Biochemist: The target is a polyhydroxyalkanoic acid system protein from Pseudomonadota, possibly just one domain of it.

Target sequence: MSNIHINYPMPCSLEQSKEVIQELLNDLAEKYYIHHHAIGENHYQLKGSGIKGEVKLDHQELIVTAQLNLMMMAFKPIIEKEIHNQLDKSFAHLS

The starting binder is a nanobody: QVQLQESGGGLVQAGGSLRLSCAASGGTDSVDIYAWFRQAPGKAREFAAGIARITGIIDYEDSVKGRFTISRDNAKNTMYLQMNSLKPEDTAVYYCAALRKGATILGVLRLEAFYWGKGTQVTVSS

Structure prediction before any mutation:
């Protein structure tokens, strides 16, 4: 089972982080067909073809997990790098 | 250009079994993964089972795990899906698919990186 687990330290206030995360989730749905729905406060499930994921904003970090099927398994290093890059870009806008 | 031809679909009672076949021809060296997708009425086409061409690594969608078995005969370039303990929820058009070597993430997510068969209907009555 190919699993991704990323803890991303939050560089800004919780309130700013909530806004950035909503924009990121909407971009994922529009660009990559990875849809989201809330399963709790600041906690989202993600679904795309070959990807099941969760995004949770904890007090001091964003926690991203994903399970990849056979079709997406070969992309694991690229997906991990792209998640970090997207988060870096999204939060860089707030500086 | 890879060509895929499914066979083995039909009508079966719940609890029964079917075996699907998918014959592949053409430039099959360009295929990384052979897979079965299925599309129930009014739903998106979804991954059911897959097998990597070179390594033989197999994966199943959770709802079919333990009931469906994918296999491949390398000499015949034919993939099989043995479906046991069938349920009405398994009713769908089943598509043979071949993931192209060099696919992008977006190509896989949008189902654009595959060669597709025409599909074969599986109907499970209660």
């Amino acid at each position: 089972m190919s699993n991704i687990h990323i803890n991303y330290p939050m560089p800004c206030s919780l309130e700013q982080s909530k806004e950035v995360i909503q924009e990121l989730l909407n971009d994922l749905a529009e660009k990559y067909y990875i849809h989201h729905h809330a399963i709790g406060e600041n906690h989202y499930q993600l679904k795309g073809s070959g990807i099941k994921g969760e995004v949770k904003l904890d007090h001091q970090e964003l926690i991203v997990t994903a399970q990849l099927n056979l079709m997406m398994m070969a992309f694991k290093p690229i997906i991990e790098k792209e998640i970090h890059n997207q988060l870096d870009k999204s939060f860089a806008h707030l500086s | 250009q890879v060509q895929l031809q499914e066979s083995g679909g039909g009508l079966v009672q719940a609890g029964g079994s079917l075996r699907l076949s998918c014959a592949a021809s053409g430039g099959t060296d360009s295929v990384d993964i052979y897979a079965w997708f299925r599309q129930a009425p009014g739903k998106a086409r979804e991954f059911a089972a897959g097998i990597a061409r070179i390594t033989g690594i197999i994966d199943y969608e959770d709802s079919v795990k333990g009931r469906f078995t994918i296999s491949r005969d390398n000499a015949k370039n034919t993939m099989y899906l043995q479906m046991n303990s069938l349920k009405p929820e398994d009713t769908a058009v089943y598509y043979c698919a071949a993931l192209r070597k060099g696919a992008t993430i977006l190509g896989v997510l949008r189902l654009e990186a595959f060669y597709w068969g025409k599909g074969t209907q599986v109907t499970v009555s209660s």

Where does it sit?

Structural biologist: Numbering each chain sequentially, rather than by an antibody scheme, it covers the target's Tyr32, Tyr33, Ser49 and a greasy patch of Leu70, Met71, Met72 and Phe75. Every structure and binding verdict here is computed, not measured.

Biochemist: Would the R110D variant be a stronger or a weaker candidate?

Structural biologist: Far weaker, the prediction says. The binder's Arg110, in CDR3, lies against the target's Tyr33. Aspartate yields no reliable pose, perhaps because it is too short to cover that ring and reverses the charge.

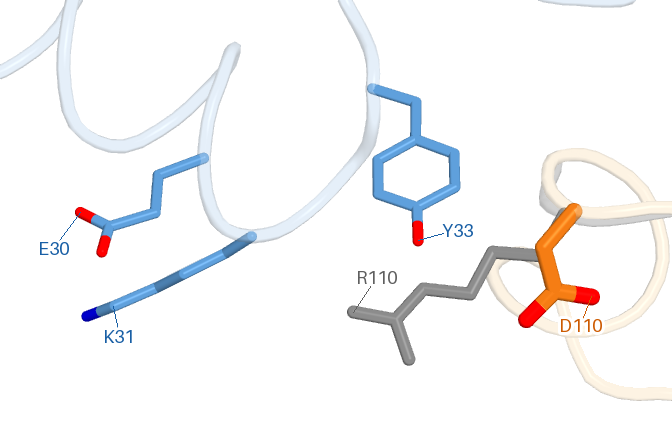
R110D overlaid on the earlier pose near target Glu30, Lys31 and Tyr33, with the old side chain gray, the new orange and the target blue. Here and below, any dashes link polar atoms that lie close in one sampled model; the text counts only contacts that most of the models share.

Biochemist: Tell me whether D59N affects binding.

Structural biologist: Predicted binding weakens sharply. Asp59, in CDR2, touches the target's Leu70 and hydrogen-bonds to its backbone. Asparagine is similar in shape yet leaves the placement uncertain, suggesting that the charged carboxylate is the better partner.

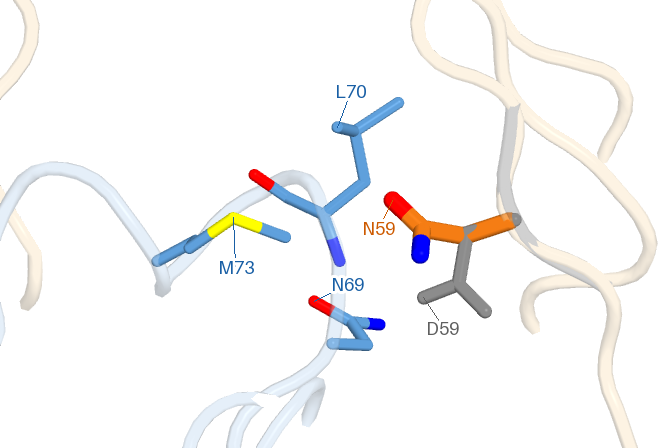
D59N overlaid on the earlier pose, by target Asn69, Leu70 and Met73.

Biochemist: Rank D59Q/V108T against the running best.

Structural biologist: The running best, still the starting design, is predicted to bind far more strongly. Glutamine removes that carboxylate, while threonine puts a hydroxyl where CDR3's Val108 meets the target's Met72 and Pha75. No dependable pose emerges, and either substitution could be responsible.

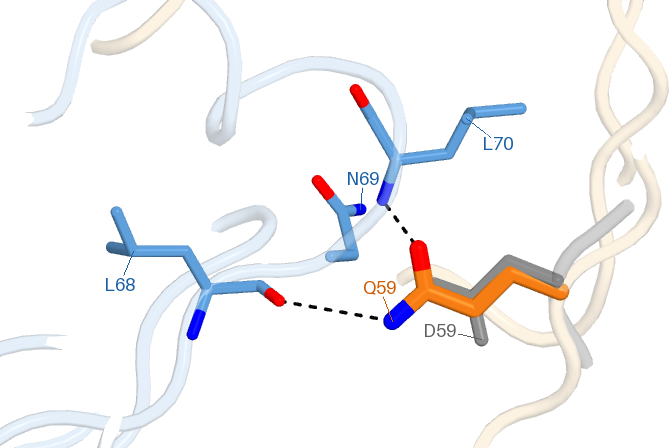
D59Q beside target Leu68, Asn69 and Leu70.

Biochemist: How does I105P affect recognition of the target?

Structural biologist: Predicted recognition improves, so we keep it. Ile105 in CDR3 touches the target's Met72, Phe75 and Ile79; proline here holds only Phe75. Elsewhere, binder Val108 gives up Phe75 and Leu109 gives up Ser49, but Val108's backbone gains a hydrogen bond to Ser49, and framework Glu46 a salt bridge to target Lys47. Proline may settle the loop into a better shape.

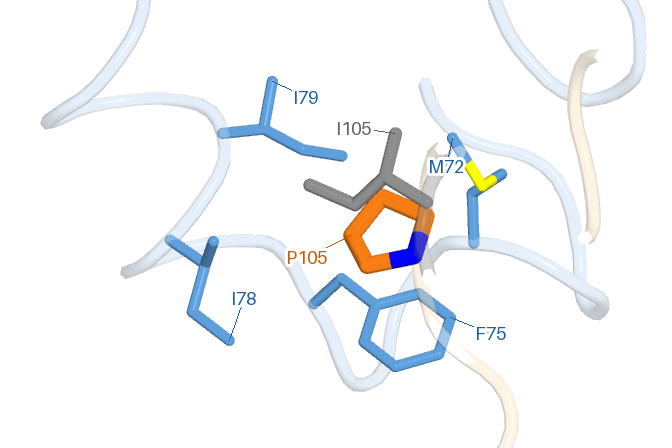
I105P with target Met72, Phe75, Ile78 and Ile79.

Biochemist: What would you anticipate from V108N/R110Y?

Structural biologist: A steep predicted decline. In the running best, Val108 nestles against the target's Met71 and Met72, and Arg110 hydrogen-bonds to the Lys31 backbone while covering Tyr33. Asparagine is polar for that patch and tyrosine lacks arginine's guanidinium, but with no trustworthy pose I can't divide the blame.

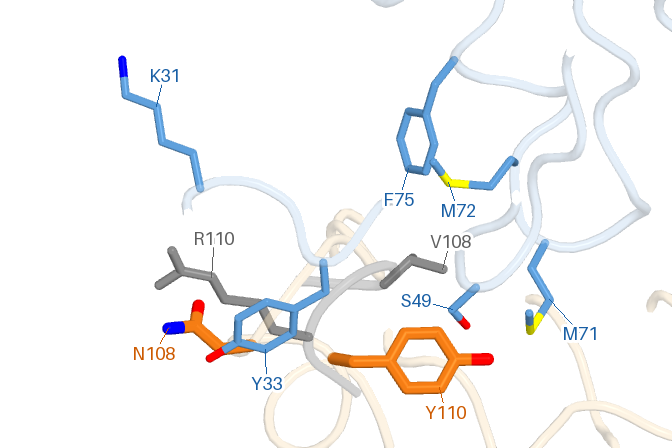
V108N/R110Y overlaid on the earlier pose, among target Lys31, Tyr33, Ser49, Met71, Met72 and Phe75.

Biochemist: Is L99V/R110Y a stronger or a weaker candidate?

Structural biologist: Much weaker in the model, with no settled placement. CDR3's Leu99 only grazes the target's Met71, so I suspect the loss of Arg110, though this pair can't establish that.

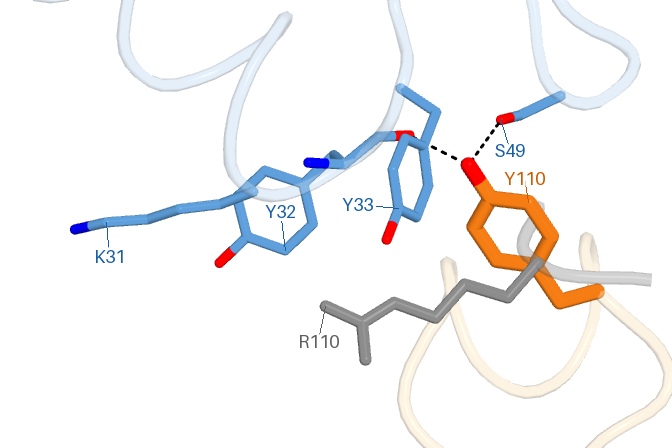
R110Y near target Lys31, Tyr32, Tyr33 and Ser49.

Biochemist: Does D32A/E112D affect binding?

Structural biologist: Predicted binding improves, and both substitutions join the running best. Neither binder position, 32 in CDR1 or 112 in CDR3, steadily touches the target before or after. Contacts don't explain the gain, and neither substitution can claim it alone.

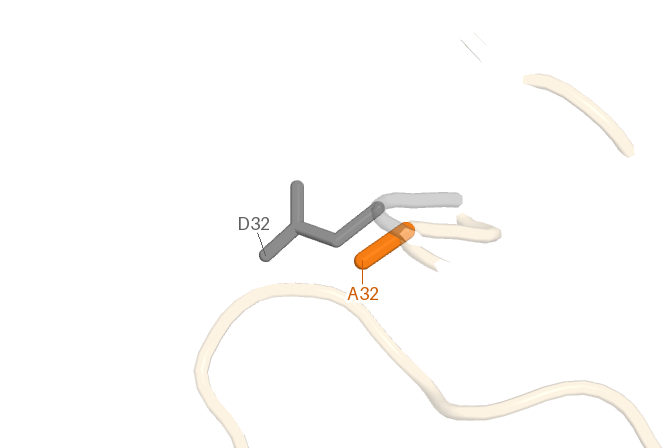
D32A, with no target residue close enough to draw.

Biochemist: How does R100P/A113G rank against the running best?

Structural biologist: The variant is predicted to be stronger, and both substitutions carry forward. These CDR3 positions make no lasting target contact in either form, and binder Leu109 actually loses its contact with target Gly48. Proline restricts a backbone and glycine frees it, so together they might favor the bound loop shape, but that is conjecture.

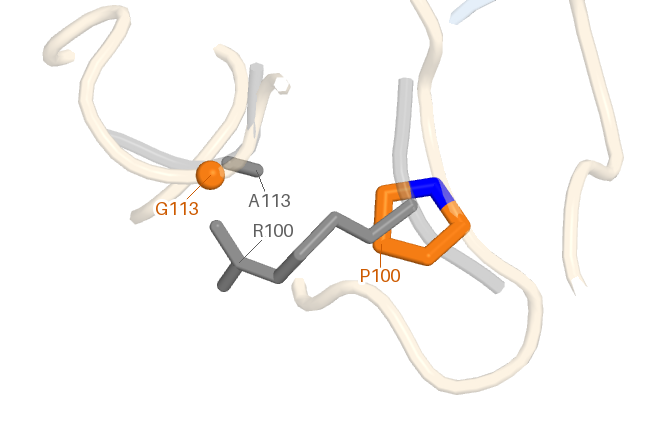
R100P/A113G, with no target residue near enough to show.

Biochemist: Help me understand what P105E does to recognition.

Structural biologist: Modelled recognition suffers badly. In the running best, Pro105 rests on the target's Met72 as well as Phe75. Glutamate gives no credible pose, plausibly because it brings a charge onto a nonpolar surface and releases proline's restraint.

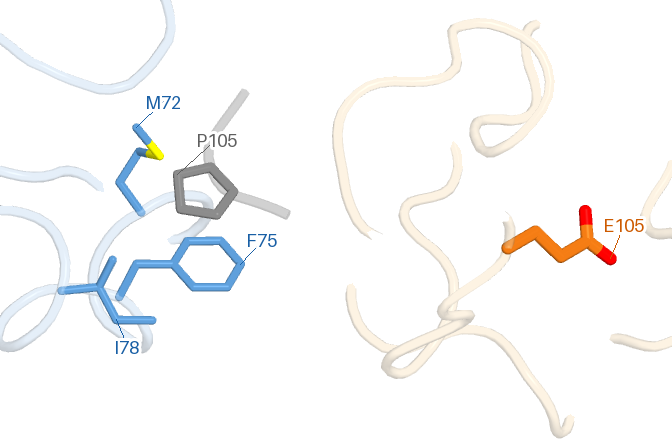
P105E overlaid on the earlier pose, by target Met72, Phe75 and Ile78.

Biochemist: What would you expect from R110Y alone?

Structural biologist: A large predicted decline, with the pose unresolved. Tyrosine apparently can't replace arginine's combined hold on the target's Lys31 backbone and Tyr33 ring. That could account for both earlier pairs containing it, leaving V108N and L99V unjudged.

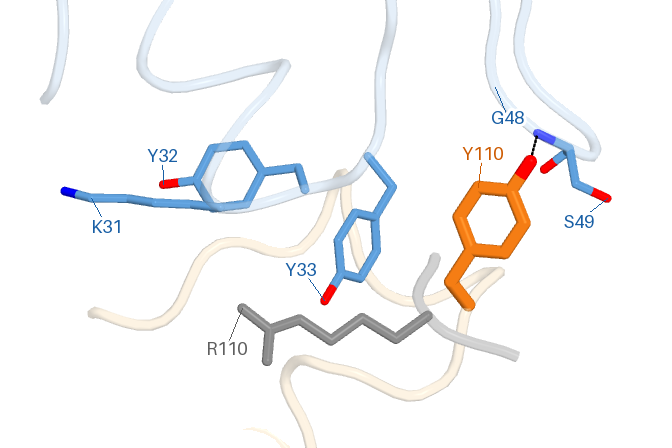
R110Y with target Lys31, Tyr32, Tyr33, Gly48 and Ser49.

Biochemist: Would A52G/G113A be stronger or weaker?

Structural biologist: Weaker, by prediction. Binder position 52, in CDR2, brushes the target's Leu70 as either alanine or glycine, and position 113, returned to alanine, still has no steady contact. The contacts don't explain this; either substitution might alter its loop's preferred shape.

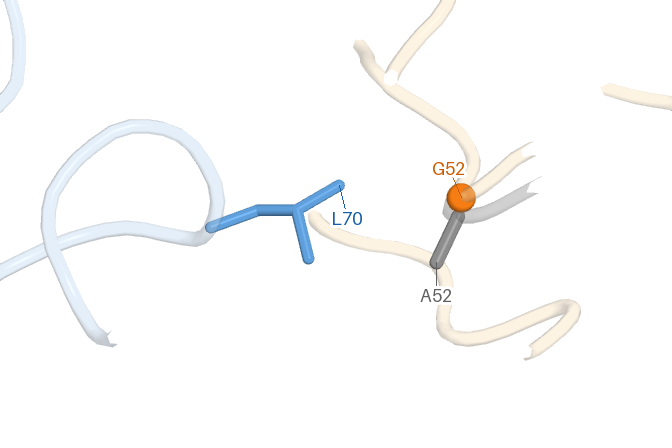
A52G beside target Leu70.

Biochemist: Tell me whether A103L/L109Y changes binding.

Structural biologist: Predicted binding weakens greatly, and the pose becomes unreliable. In CDR3, Ala103 just reaches the target's Phe75, while Leu109 fits among Tyr32, Ile34 and Met72. Both replacements are bulkier, so crowding at either position is plausible.

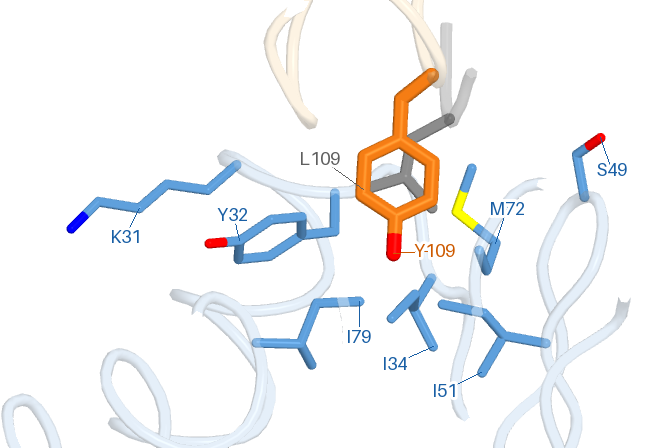
L109Y among target Lys31, Tyr32, Ile34, Ser49, Ile51, Met72 and Ile79.

Biochemist: Which binds more strongly, R110W or the running best?

Structural biologist: The running best, by a wide predicted margin; the variant finds no convincing pose. Tryptophan offers a broad ring to the target's Tyr33, but probably can't reproduce flexible, charged arginine's hydrogen bond to the Lys31 backbone.

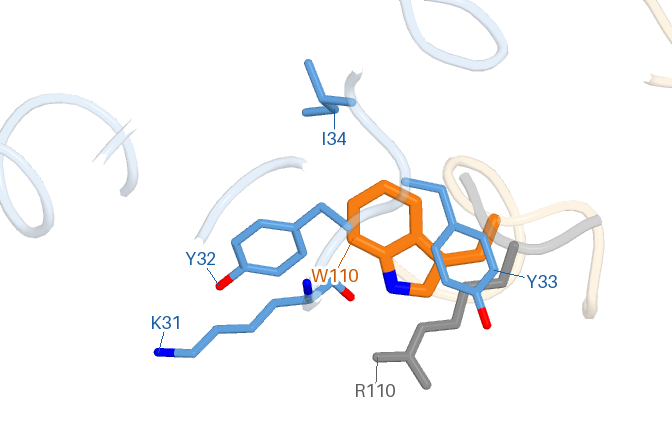
R110W overlaid on the earlier pose, near target Lys31, Tyr32, Tyr33 and Ile34.

Biochemist: What is the effect of V108P on recognition?

Structural biologist: Predicted recognition suffers severely, leaving the pose in doubt. Val108 touches the target's Met71 and Met72, and its backbone bonds to Ser49. Proline is still nonpolar, but it has no backbone NH and constrains the chain, which could disrupt that bond.

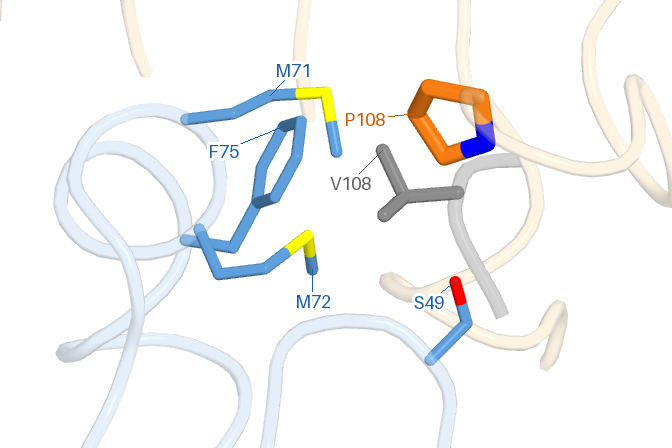
V108P with target Ser49, Met71, Met72 and Phe75.

Biochemist: What outcome would you anticipate for I33K?

Structural biologist: Essentially no predicted change, so isoleucine stays. Ile33, in CDR1, touches the target's Leu70. Lysine keeps that contact, hydrogen-bonds to Leu70's backbone and reaches Met71, as does binder Ala35. However, binder Phe37 and Val108 lose Met71, and Ile57 loses Leu70. Gains and losses may cancel.

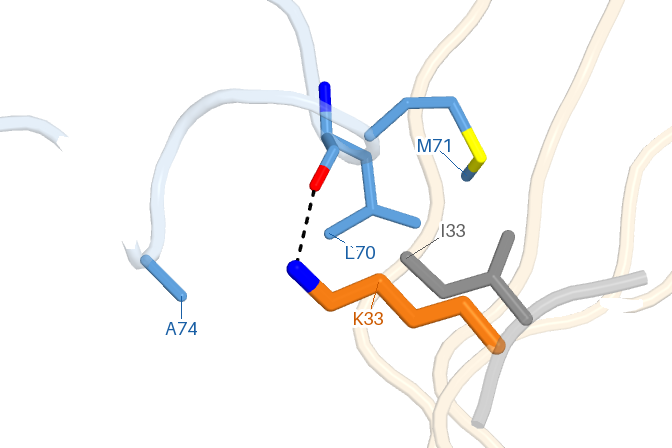
I33K beside target Leu70, Met71 and Ala74.

Biochemist: Is R110F a stronger or a weaker candidate?

Structural biologist: Far weaker, as computed. Phenylalanine still lies against the target's Tyr33, but the hydrogen bond to Lys31 disappears, and neighboring binder Leu109 loses Tyr32. Covering Tyr33 seems insufficient without arginine's polar tip.

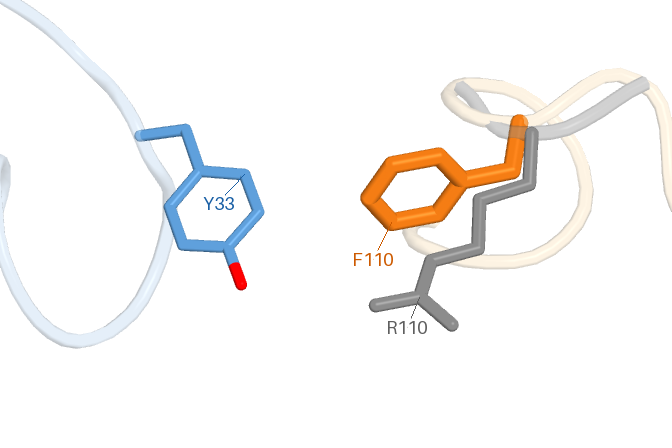
R110F by target Tyr33, with the old binder overlaid on the new pose.

Biochemist: Does G50L affect binding?

Structural biologist: Modelled binding drops steeply. Gly50, in CDR2, makes only glancing contact with the target's Leu70. Leucine yields no firm pose, which suggests there is no room for so large a side chain.

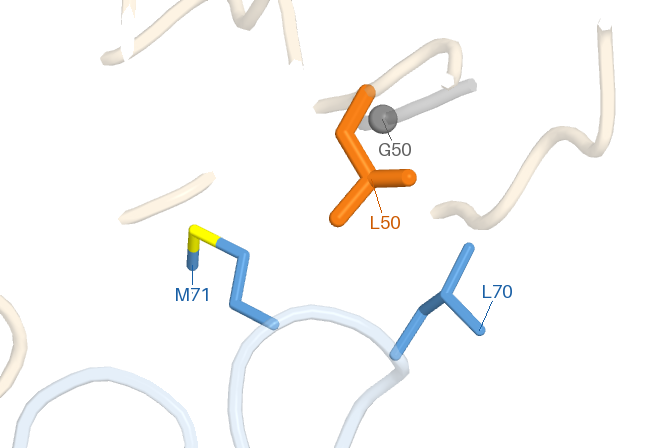
G50L near target Leu70 and Met71.

Biochemist: Rank I33V/P105V against the running best.

Structural biologist: The running best is predicted to bind more strongly. The valines keep the same target partners, Leu70 for position 33, and Met72 and Phe75 for position 105. Contacts alone don't explain the loss; a shorter side chain at 33 or a looser backbone at 105 might.

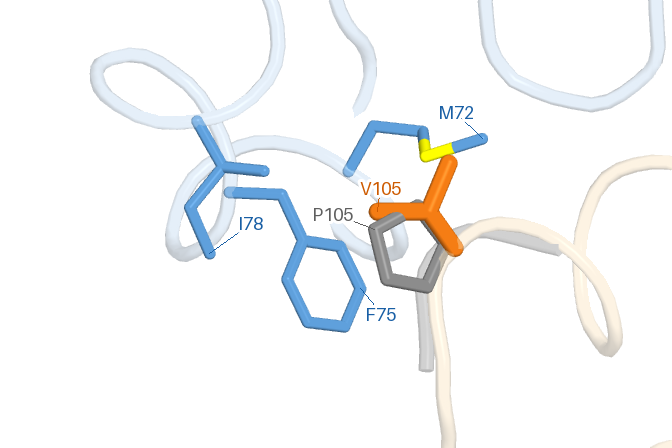
P105V with target Met72, Phe75 and Ile78.

Biochemist: Which design comes out best overall?

Structural biologist: The one carrying D32A/R100P/I105P/E112D/A113G. It is predicted to bind far better than the start, with a confidently modelled interface, although only one of those substitutions touches the target steadily.

Final sequence: QVQLQESGGGLVQAGGSLRLSCAASGGTDSVAIYAWFRQAPGKAREFAAGIARITGIIDYEDSVKGRFTISRDNAKNTMYLQMNSLKPEDTAVYYCAALPKGATPLGVLRLDGFYWGKGTQVTVSS

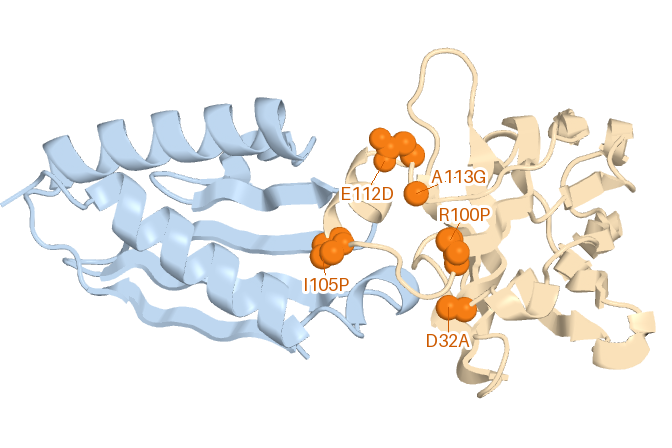
The final complex, with the target pale blue, the binder pale orange and side chains that differ from the start as orange spheres.

Biochemist: So what does this target want from a binder?

Structural biologist: The predictions favor nonpolar cover for its greasy patch. Binder Ile33 and Ile57 meet target Leu70; Phe37, Phe47, Val108 and Phe114 surround Met71; and Pro105 covers Met72 and Phe75. Binder Leu106 and Leu109 meet Tyr32, with Leu109 also reaching Ile34 and Met72.

They also favor specific polar anchors: aspartate at 59 for the target's Leu70 backbone, arginine at 110 for the Lys31 backbone and Tyr33, and a backbone at 108 able to bond to Ser49. Acidic framework residues add salt bridges, Glu46 to target Lys47, and Glu61 and Asp62 to Lys52, though no variant probes them.

They disfavor aspartate or aromatic rings at binder position 110, asparagine at 59, glutamate at 105, proline at 108 and leucine at 50, while position 33 tolerates lysine. Loop positions outside the contact surface also deserve attention, since paired substitutions there improve predicted binding without adding contacts.